User: The target is YiaG, a DNA-binding transcriptional regulator from Rhodocyclus tenuis, and the binder is an antibody Fv.

Target sequence: MKSINAKTVSGADALALRREKKLNQAQFWGPIGVTQSGGSRYENGRNLPKPIRLLLAIAHGSEADSKKAVAQIRGEAS

Starting design: VH: EVQLLESGGGLVRPGGSLRLSCAASEFSISNDQLVWVRQAPGKGLEWVSAISPNGGYTYYADSVKSRFTISRDNSKNTLYLQMNSLRAEDTAVYYCARQRKGSDDPPALWGRGTLVTVSS VL: QSVLTQPPSVSAAPGQKVAVSCSGSSSNIGLYHVSWYQQLPGTAPKLLIYDDDDRPSGIPDRFSGSKSGTSATLGITGLQTGDEADYYCGTSDYSLDARVFGGGTRLTVL

Predicted starting complex, target first:
């Protein structure tokens, strides 16, 4: 299972992960509240803001990635 | 040497047009997001425009929107900036740059710049 | 006006240290990573720091970056006369849908 680092994940990383999971853009981006067209822009050079990087780790990362992102959001130390 | 080289700058009257080119050597631009950044004489850096690797997405600063068009020809390994309806405030050195791949893809490889002067 | 605020100038003696500040907002530094650029006189900018605190290959570790909240700082230690340059911070801005740079800081090594 590929790790997602919420500090460093990029739009290119998201594209690669989406293709590895064999999801279309609506299936991948929709659960985190991003439209298909917004997701396409992220995959093609629009930088990911911090909330989206955290949500990618929660929605598409490993259980460990998700726990770490949730702890960060809740203000719990690493 | 891996480098970018801008050309096409010069003196032009307000309302005129210029086309800038940025040629890459010793690497292929096909997988890179590319940008134009300008610097007015004695002033700071201003981001102008960006283009996705396949050219399908383009981005512009509000100050140049509708007047400038960014494009690329990957087969010629070249980035372009078409500048129309030029104004005195467009006077600057124009740099092209390749963005570093990463979470926030900053401009990393810069050309040496080409001067555009818009003056009566 | 620049959306990222930097002091116009800083100075220190050779061998000393300086910090260059970059003050932004929740629409830029609060959401995105900060990069720093060195522009030596008469040259193009060079990427010095990316992802808030990482150095590209070839940048000595006496250059460092940090970020807290909506502000970022470039630290330079062991100052050399060759460090005299203009220094810019840069990041993305969500509200402008654009990249933005600070106004620049001129470092003088006295």
């Amino acid at each position: 299972m590929k790790s997602i680092n919420a500090k460093t994940v990029s739009g290119a990383d998201a594209l690669a992960l989406r293709r590895e999971k064999k999801l279309n853009q609506a299936q991948f981006w929709g659960p985190i509240g991003v439209t298909q067209s917004g997701g396409s822009r992220y995959e093609n050079g629009r930088n990911l803001p911090k909330p989206i990087r955290l949500l990618l780790a929660i929605a598409h990362g490993s259980e460990a990635d998700s726990k770490k992102a949730v702890a960060q959001i809740r203000g719990e130390a690493s | 040497e891996v480098q970018l080289l801008e050309s096409g700058g010069g003196l032009v009257r307000p309302g005129g047009s210029l086309r800038l080119s940025c040629a890459a050597s010793e690497f292929s631009i096909s997988n890179d997001q590319l940008v134009w950044v300008r610097q007015a004489p004695g002033k700071g850096l201003e981001w102008v425009s960006a283009i996705s690797p396949n050219g399908g997405y383009t981005y512009y600063a509000d100050s140049v929107k509708s007047r400038f068009t960014i494009s690329r020809d990957n087969s010629k390994n070249t980035l372009y900036l078409q500048m129309n309806s030029l104004r005195a405030e467009d006077t600057a050195v124009y740099y092209c740059a390749r963005q570093r791949k990463g979470s926030d893809d900053p401009p990393a490889l810069w050309g040496r710049g080409t001067l555009v002067t818009v003056s009566s | 006006q620049s959306v990222l605020t930097q002091p116009p100038s800083v100075s220190a003696a050779p061998g000393q240290k300086v910090a260059v500040s970059c003050s932004g907002s929740s629409s830029n530094i609060g959401l995105y990573h900060v990069s720093w650029y060195q522009q030596l006189p008469g040259t193009a900018p060079k990427l010095l720091i990316y992802d808030d605190d990482d150095r590209p290959s070839g940048i000595p570790d006496r250059f460092s970056g940090s970020k807290s909240g909506t502000s970022a700082t470039l630290g330079i230690t062991g100052l050399q006369t060759g460090d005299e340059a203009d220094y810019y911070c840069g990041t993305s801005d969500y509200s402008l849908d654009a990249r933005v740079f600070g106004g620049g800081t001129r470092l003088t090594v006295l």

Where is the site?

Advisor: It spans target loop residues K7 to S10 and G45 to P49, plus helical S40, R41, N44, K50, P51 and R53. All structures and effects here come from comparing computed models, not from measurement. Numbering is sequential along each chain.

User: What do heavy Y57L and light Y32V do?

Advisor: They are predicted to weaken binding greatly. Heavy Y57 hydrogen-bonds to target S40 and rests against R41 and N44, while light Y32 covers target N47 to P49. The candidate cannot be placed reliably, perhaps because smaller aliphatic side chains cannot replace those rings. The start remains the running best.

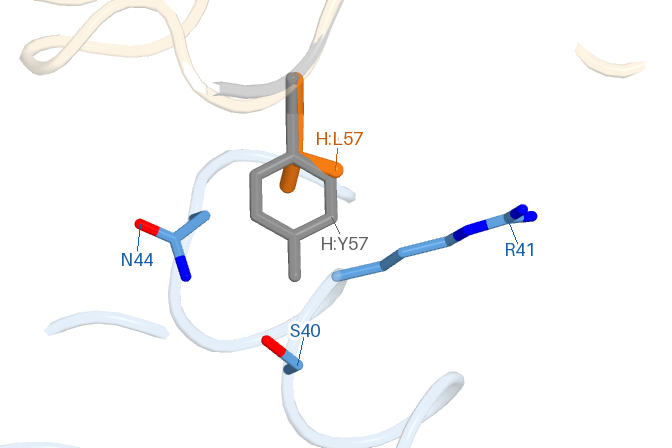
Heavy Y57L overlaid on the earlier pose near target S40, R41 and N44, with the old side chain gray, the new orange and the target blue. Here and below, any dashes link polar atoms that lie close in one sampled model; the description keeps to bonds found in a majority of the models.

User: And light L31E with light D53F?

Advisor: Predicted affinity falls sharply, and no dependable arrangement emerges. Light L31 lies against target P49 and P51, and light D53 forms a salt bridge with target K7. Putting a charge beside the prolines and removing one beside the lysine could both be costly.

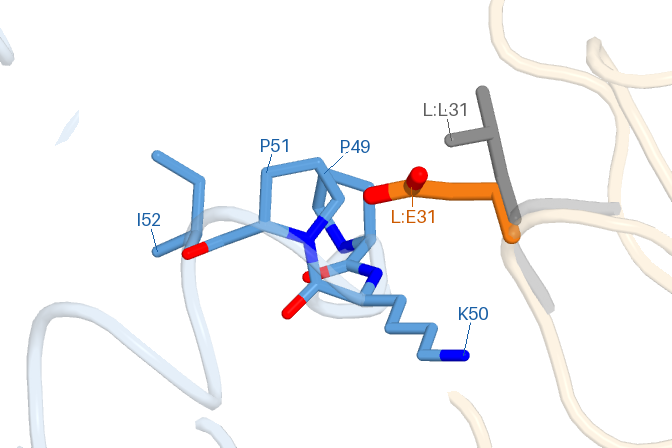
Light L31E overlaid on the earlier pose near target P49 to I52.

User: What about heavy Y59W with heavy D104G?

Advisor: This pair is predicted to strengthen binding and becomes the running best. Heavy Y59 only grazes the target, whereas the larger tryptophan lies against target G45 and R46. Heavy G104 gives up the aspartate's side-chain contacts with target N47 but keeps the backbone hydrogen bond. The added packing may outweigh that loss, though neither substitution is tested alone.

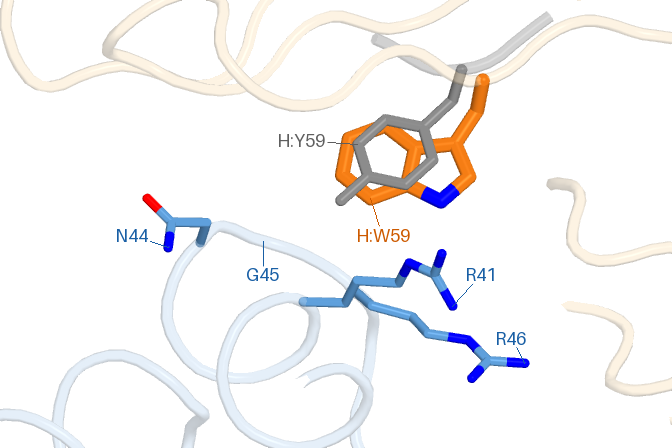
Heavy Y59W beside target R41, N44, G45 and R46.

User: On that background, heavy S52T and light Y32V?

Advisor: Predicted affinity is far lower. Heavy S52 sits against target N44 and light Y32 against target N47 to P49, but the candidate's placement is uncertain. Both candidates carrying light Y32V fare badly, suggesting that the ring matters without ruling out harm from threonine.

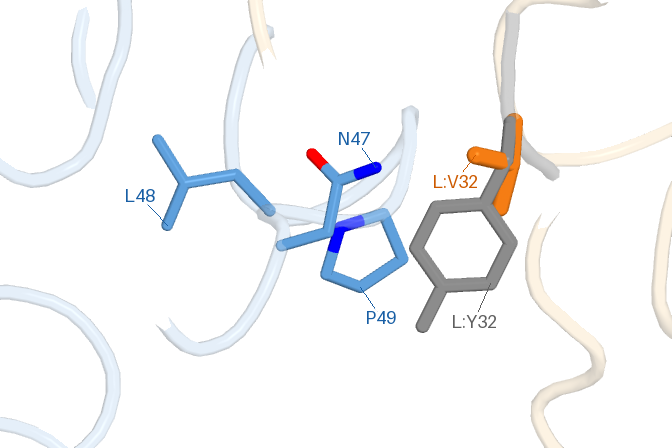
Light Y32V overlaid on the earlier pose near target N47, L48 and P49.

User: How do heavy Y57N and light Y94S fare?

Advisor: Predicted affinity drops steeply. Heavy N57 loses the hydrogen bond to target S40 and merely brushes the patch tyrosine covers, probably for lack of reach. Light S94 loses a faint contact with target R46. A new salt bridge from light D54 to target K7 does not compensate.

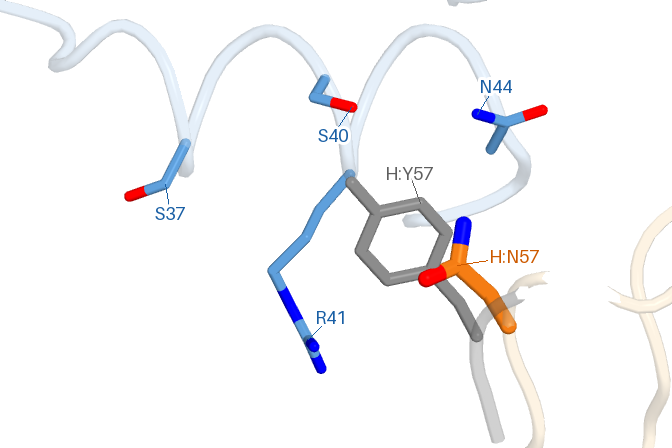
Heavy Y57N beside target S37, S40, R41 and N44.

User: Heavy G104N with light S92Y?

Advisor: Predicted affinity is lower. Both original residues hydrogen-bond to target N47, and both bonds disappear: light Y92 leans on N47 instead, and heavy N104 hardly engages. Heavy S103 also loses its packing against target T8. Bulk seems a poor replacement for these polar contacts.

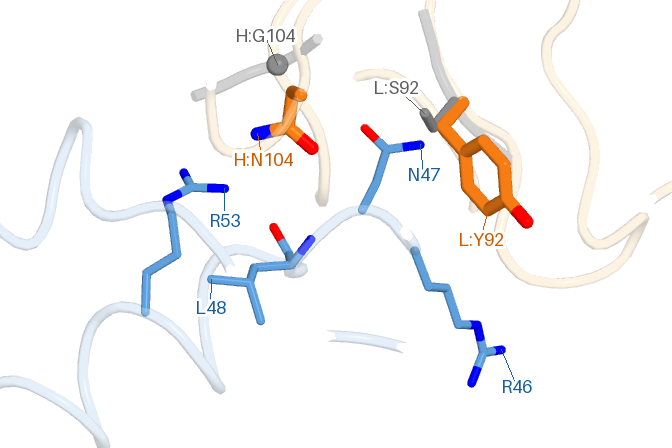
Heavy G104N and light S92Y beside target R46, N47, L48 and R53.

User: What happens with heavy G102F and light D97Q?

Advisor: Binding is predicted to weaken greatly, with no trustworthy model of the complex. Neutral glutamine cannot keep light D97's salt bridge to target R46. Heavy G102 only skims target S10, and phenylalanine there may crowd or reshape the binder's loop.

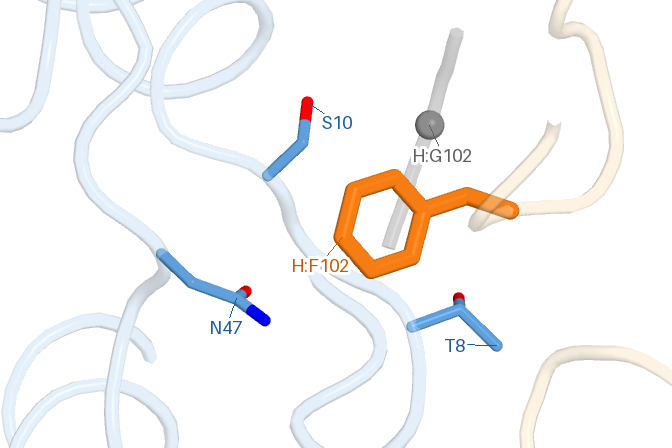
Heavy G102F overlaid on the earlier pose near target T8, S10 and N47.

User: And heavy S52Q with light Y94E?

Advisor: Predicted affinity falls a long way. Heavy S52 contacts target N44 and light Y94 grazes target R46, but their replacements cannot be located confidently. Glutamine may be too long here, although the contacts do not establish a cause.

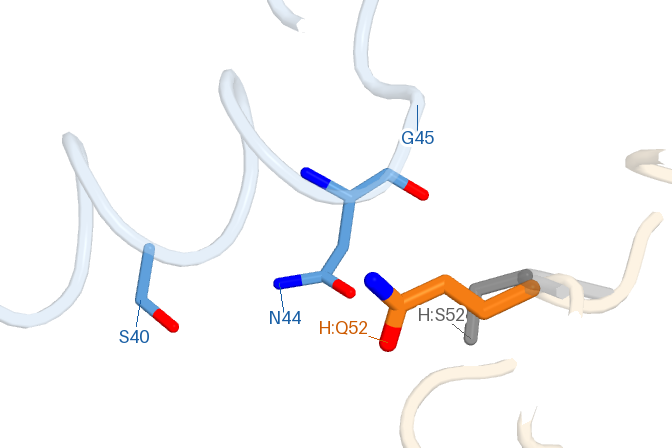
Heavy S52Q overlaid on the earlier pose near target S40, N44 and G45.

User: What about heavy N54H and light H33Y?

Advisor: This candidate has much lower predicted affinity. Light Y33 keeps histidine's hydrogen bond to the target K7 backbone and its packing against K7 and R53. Heavy H54 loses only a marginal contact with target N44. The contacts leave so large a drop unexplained.

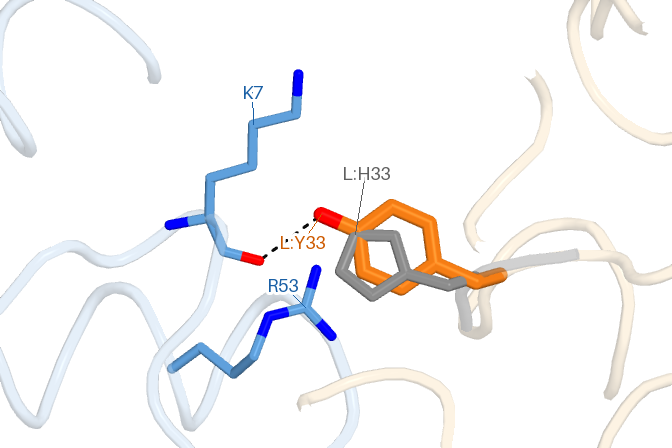
Light H33Y beside target K7 and R53.

User: Heavy Y57S with heavy S103H?

Advisor: These substitutions are predicted to weaken binding. Heavy S57 hydrogen-bonds to target N44 but loses tyrosine's packing and its bond to target S40. Heavy H103 loses serine's hydrogen bond to the target K7 backbone and most contact with T8. Light H33 gains a hydrogen bond to target R53, apparently too little to offset this.

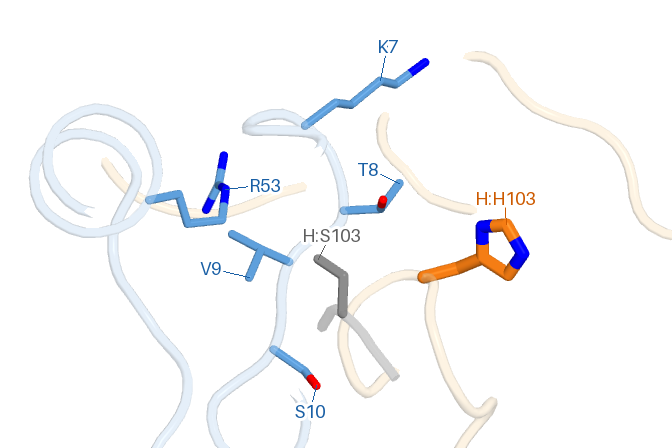
Heavy S103H beside target K7 to S10 and R53.

User: How about heavy Q33S and light Y94I?

Advisor: Predicted affinity falls. Heavy Q33 rests on target G45 and light Y94 brushes target R46, while neither replacement holds a steady contact. Serine is plausibly too short to reach the target's loop.

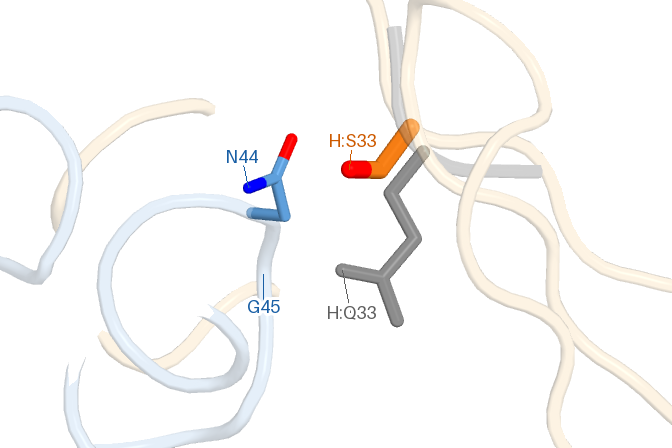
Heavy Q33S beside target N44 and G45.

User: What do heavy Y57K and light Y32F do?

Advisor: They are predicted to weaken binding severely, leaving the complex's geometry unsettled. Lysine replaces a hydrogen-bonding ring with a positive charge that target R41 may repel. Light F32 keeps the ring that lies on target N47 to P49 in the running best but lacks the hydroxyl, whose contribution cannot be separated out.

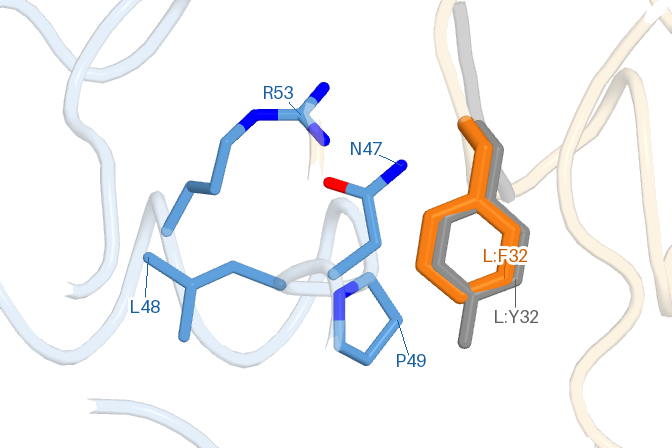
Light Y32F overlaid on the earlier pose near target N47, L48, P49 and R53.

User: Light L31F with light Y94I?

Advisor: Predicted affinity is lower. Light F31 retains leucine's packing against target P49 and P51 and the backbone hydrogen bond with K50. Light I94 trades a faint touch on target R46 for packing against P49. Nothing in these contacts accounts for the decline.

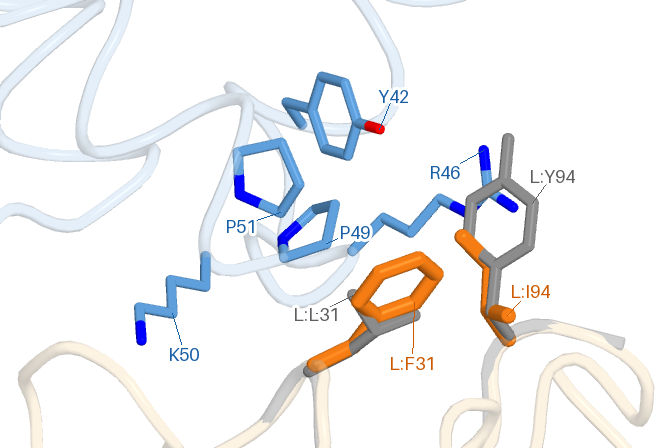
Light L31F and Y94I beside target Y42, R46 and P49 to P51.

User: And heavy S103A with light L31Y?

Advisor: Predicted affinity falls sharply, and the candidate has no reliable placement. Alanine removes the hydroxyl of heavy S103, which contacts target K7 and T8. Tyrosine at light 31, like phenylalanine, may fit target P49 and P51 less well than leucine does.

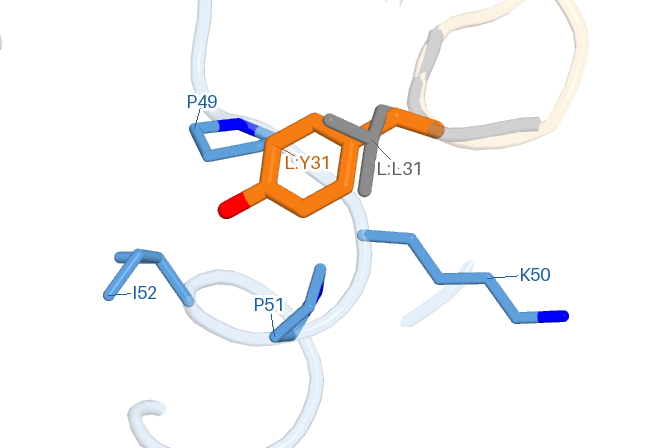
Light L31Y overlaid on the earlier pose near target P49 to I52.

User: What about heavy S52N and heavy P53I?

Advisor: Predicted affinity rises, making this the running best. Where serine simply rests against target N44, heavy N52 hydrogen-bonds to its backbone. Heavy I53 loses proline's slight contact with that residue. Asparagine may offer a geometry that threonine and glutamine lack, though replacing proline could also help by relaxing the loop.

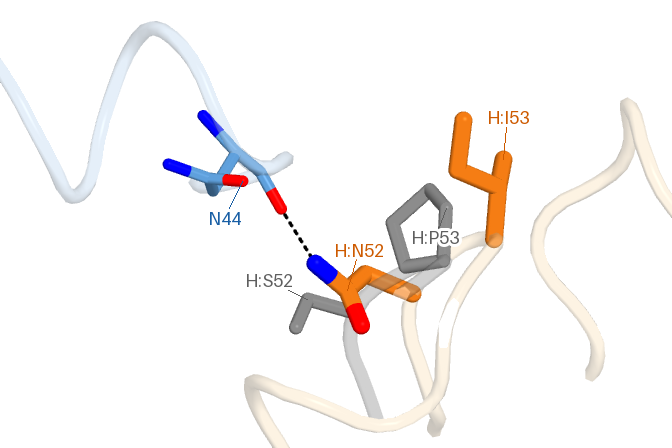
Heavy S52N and P53I beside target N44.

User: Which design is best overall?

Advisor: The one carrying heavy S52N, P53I, Y59W and D104G, with the light chain unchanged. Its predicted affinity is far higher than the start's, and its interface is modelled with confidence.

Final design: VH: EVQLLESGGGLVRPGGSLRLSCAASEFSISNDQLVWVRQAPGKGLEWVSAININGGYTWYADSVKSRFTISRDNSKNTLYLQMNSLRAEDTAVYYCARQRKGSGDPPALWGRGTLVTVSS VL: QSVLTQPPSVSAAPGQKVAVSCSGSSSNIGLYHVSWYQQLPGTAPKLLIYDDDDRPSGIPDRFSGSKSGTSATLGITGLQTGDEADYYCGTSDYSLDARVFGGGTRLTVL

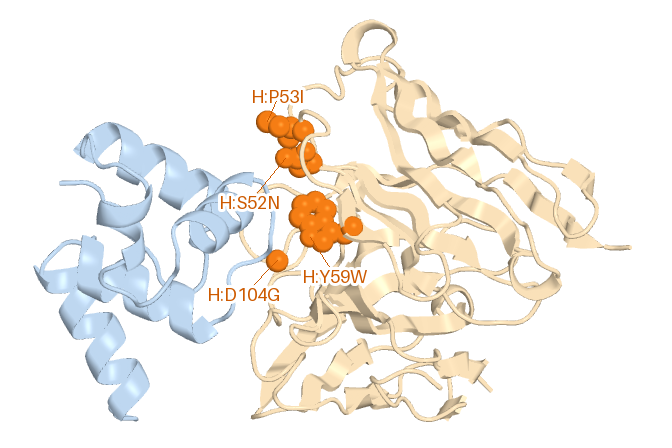
The whole final complex, with the target pale blue, the binder pale orange and side chains that differ from the start as orange spheres.

User: What does this target want from a binder?

Advisor: Since the substitutions come in pairs, preferences at single positions are inferences. On the heavy chain, the predictions favor tyrosine at 57 against target S40, R41 and N44, a short amide at 52 for the target N44 backbone, and tryptophan at 59 over target G45 and R46. They also favor heavy Q33 reaching target G45, a small polar heavy S103 by target T8, and heavy G104 bonding through its backbone to target N47.

On the light chain, they favor leucine at 31 against the target's prolines, tyrosine at 32 over target N47 to P49, histidine at 33 by target K7 and R53, and serine at 92 bonding to target N47. Acidic light D53 and D97 pair with target K7 and R46, respectively.

The predictions argue against removing the rings at heavy 57 and light 32, neutralizing those acids, or adding bulk at heavy 102 to 104 and light 31 and 92.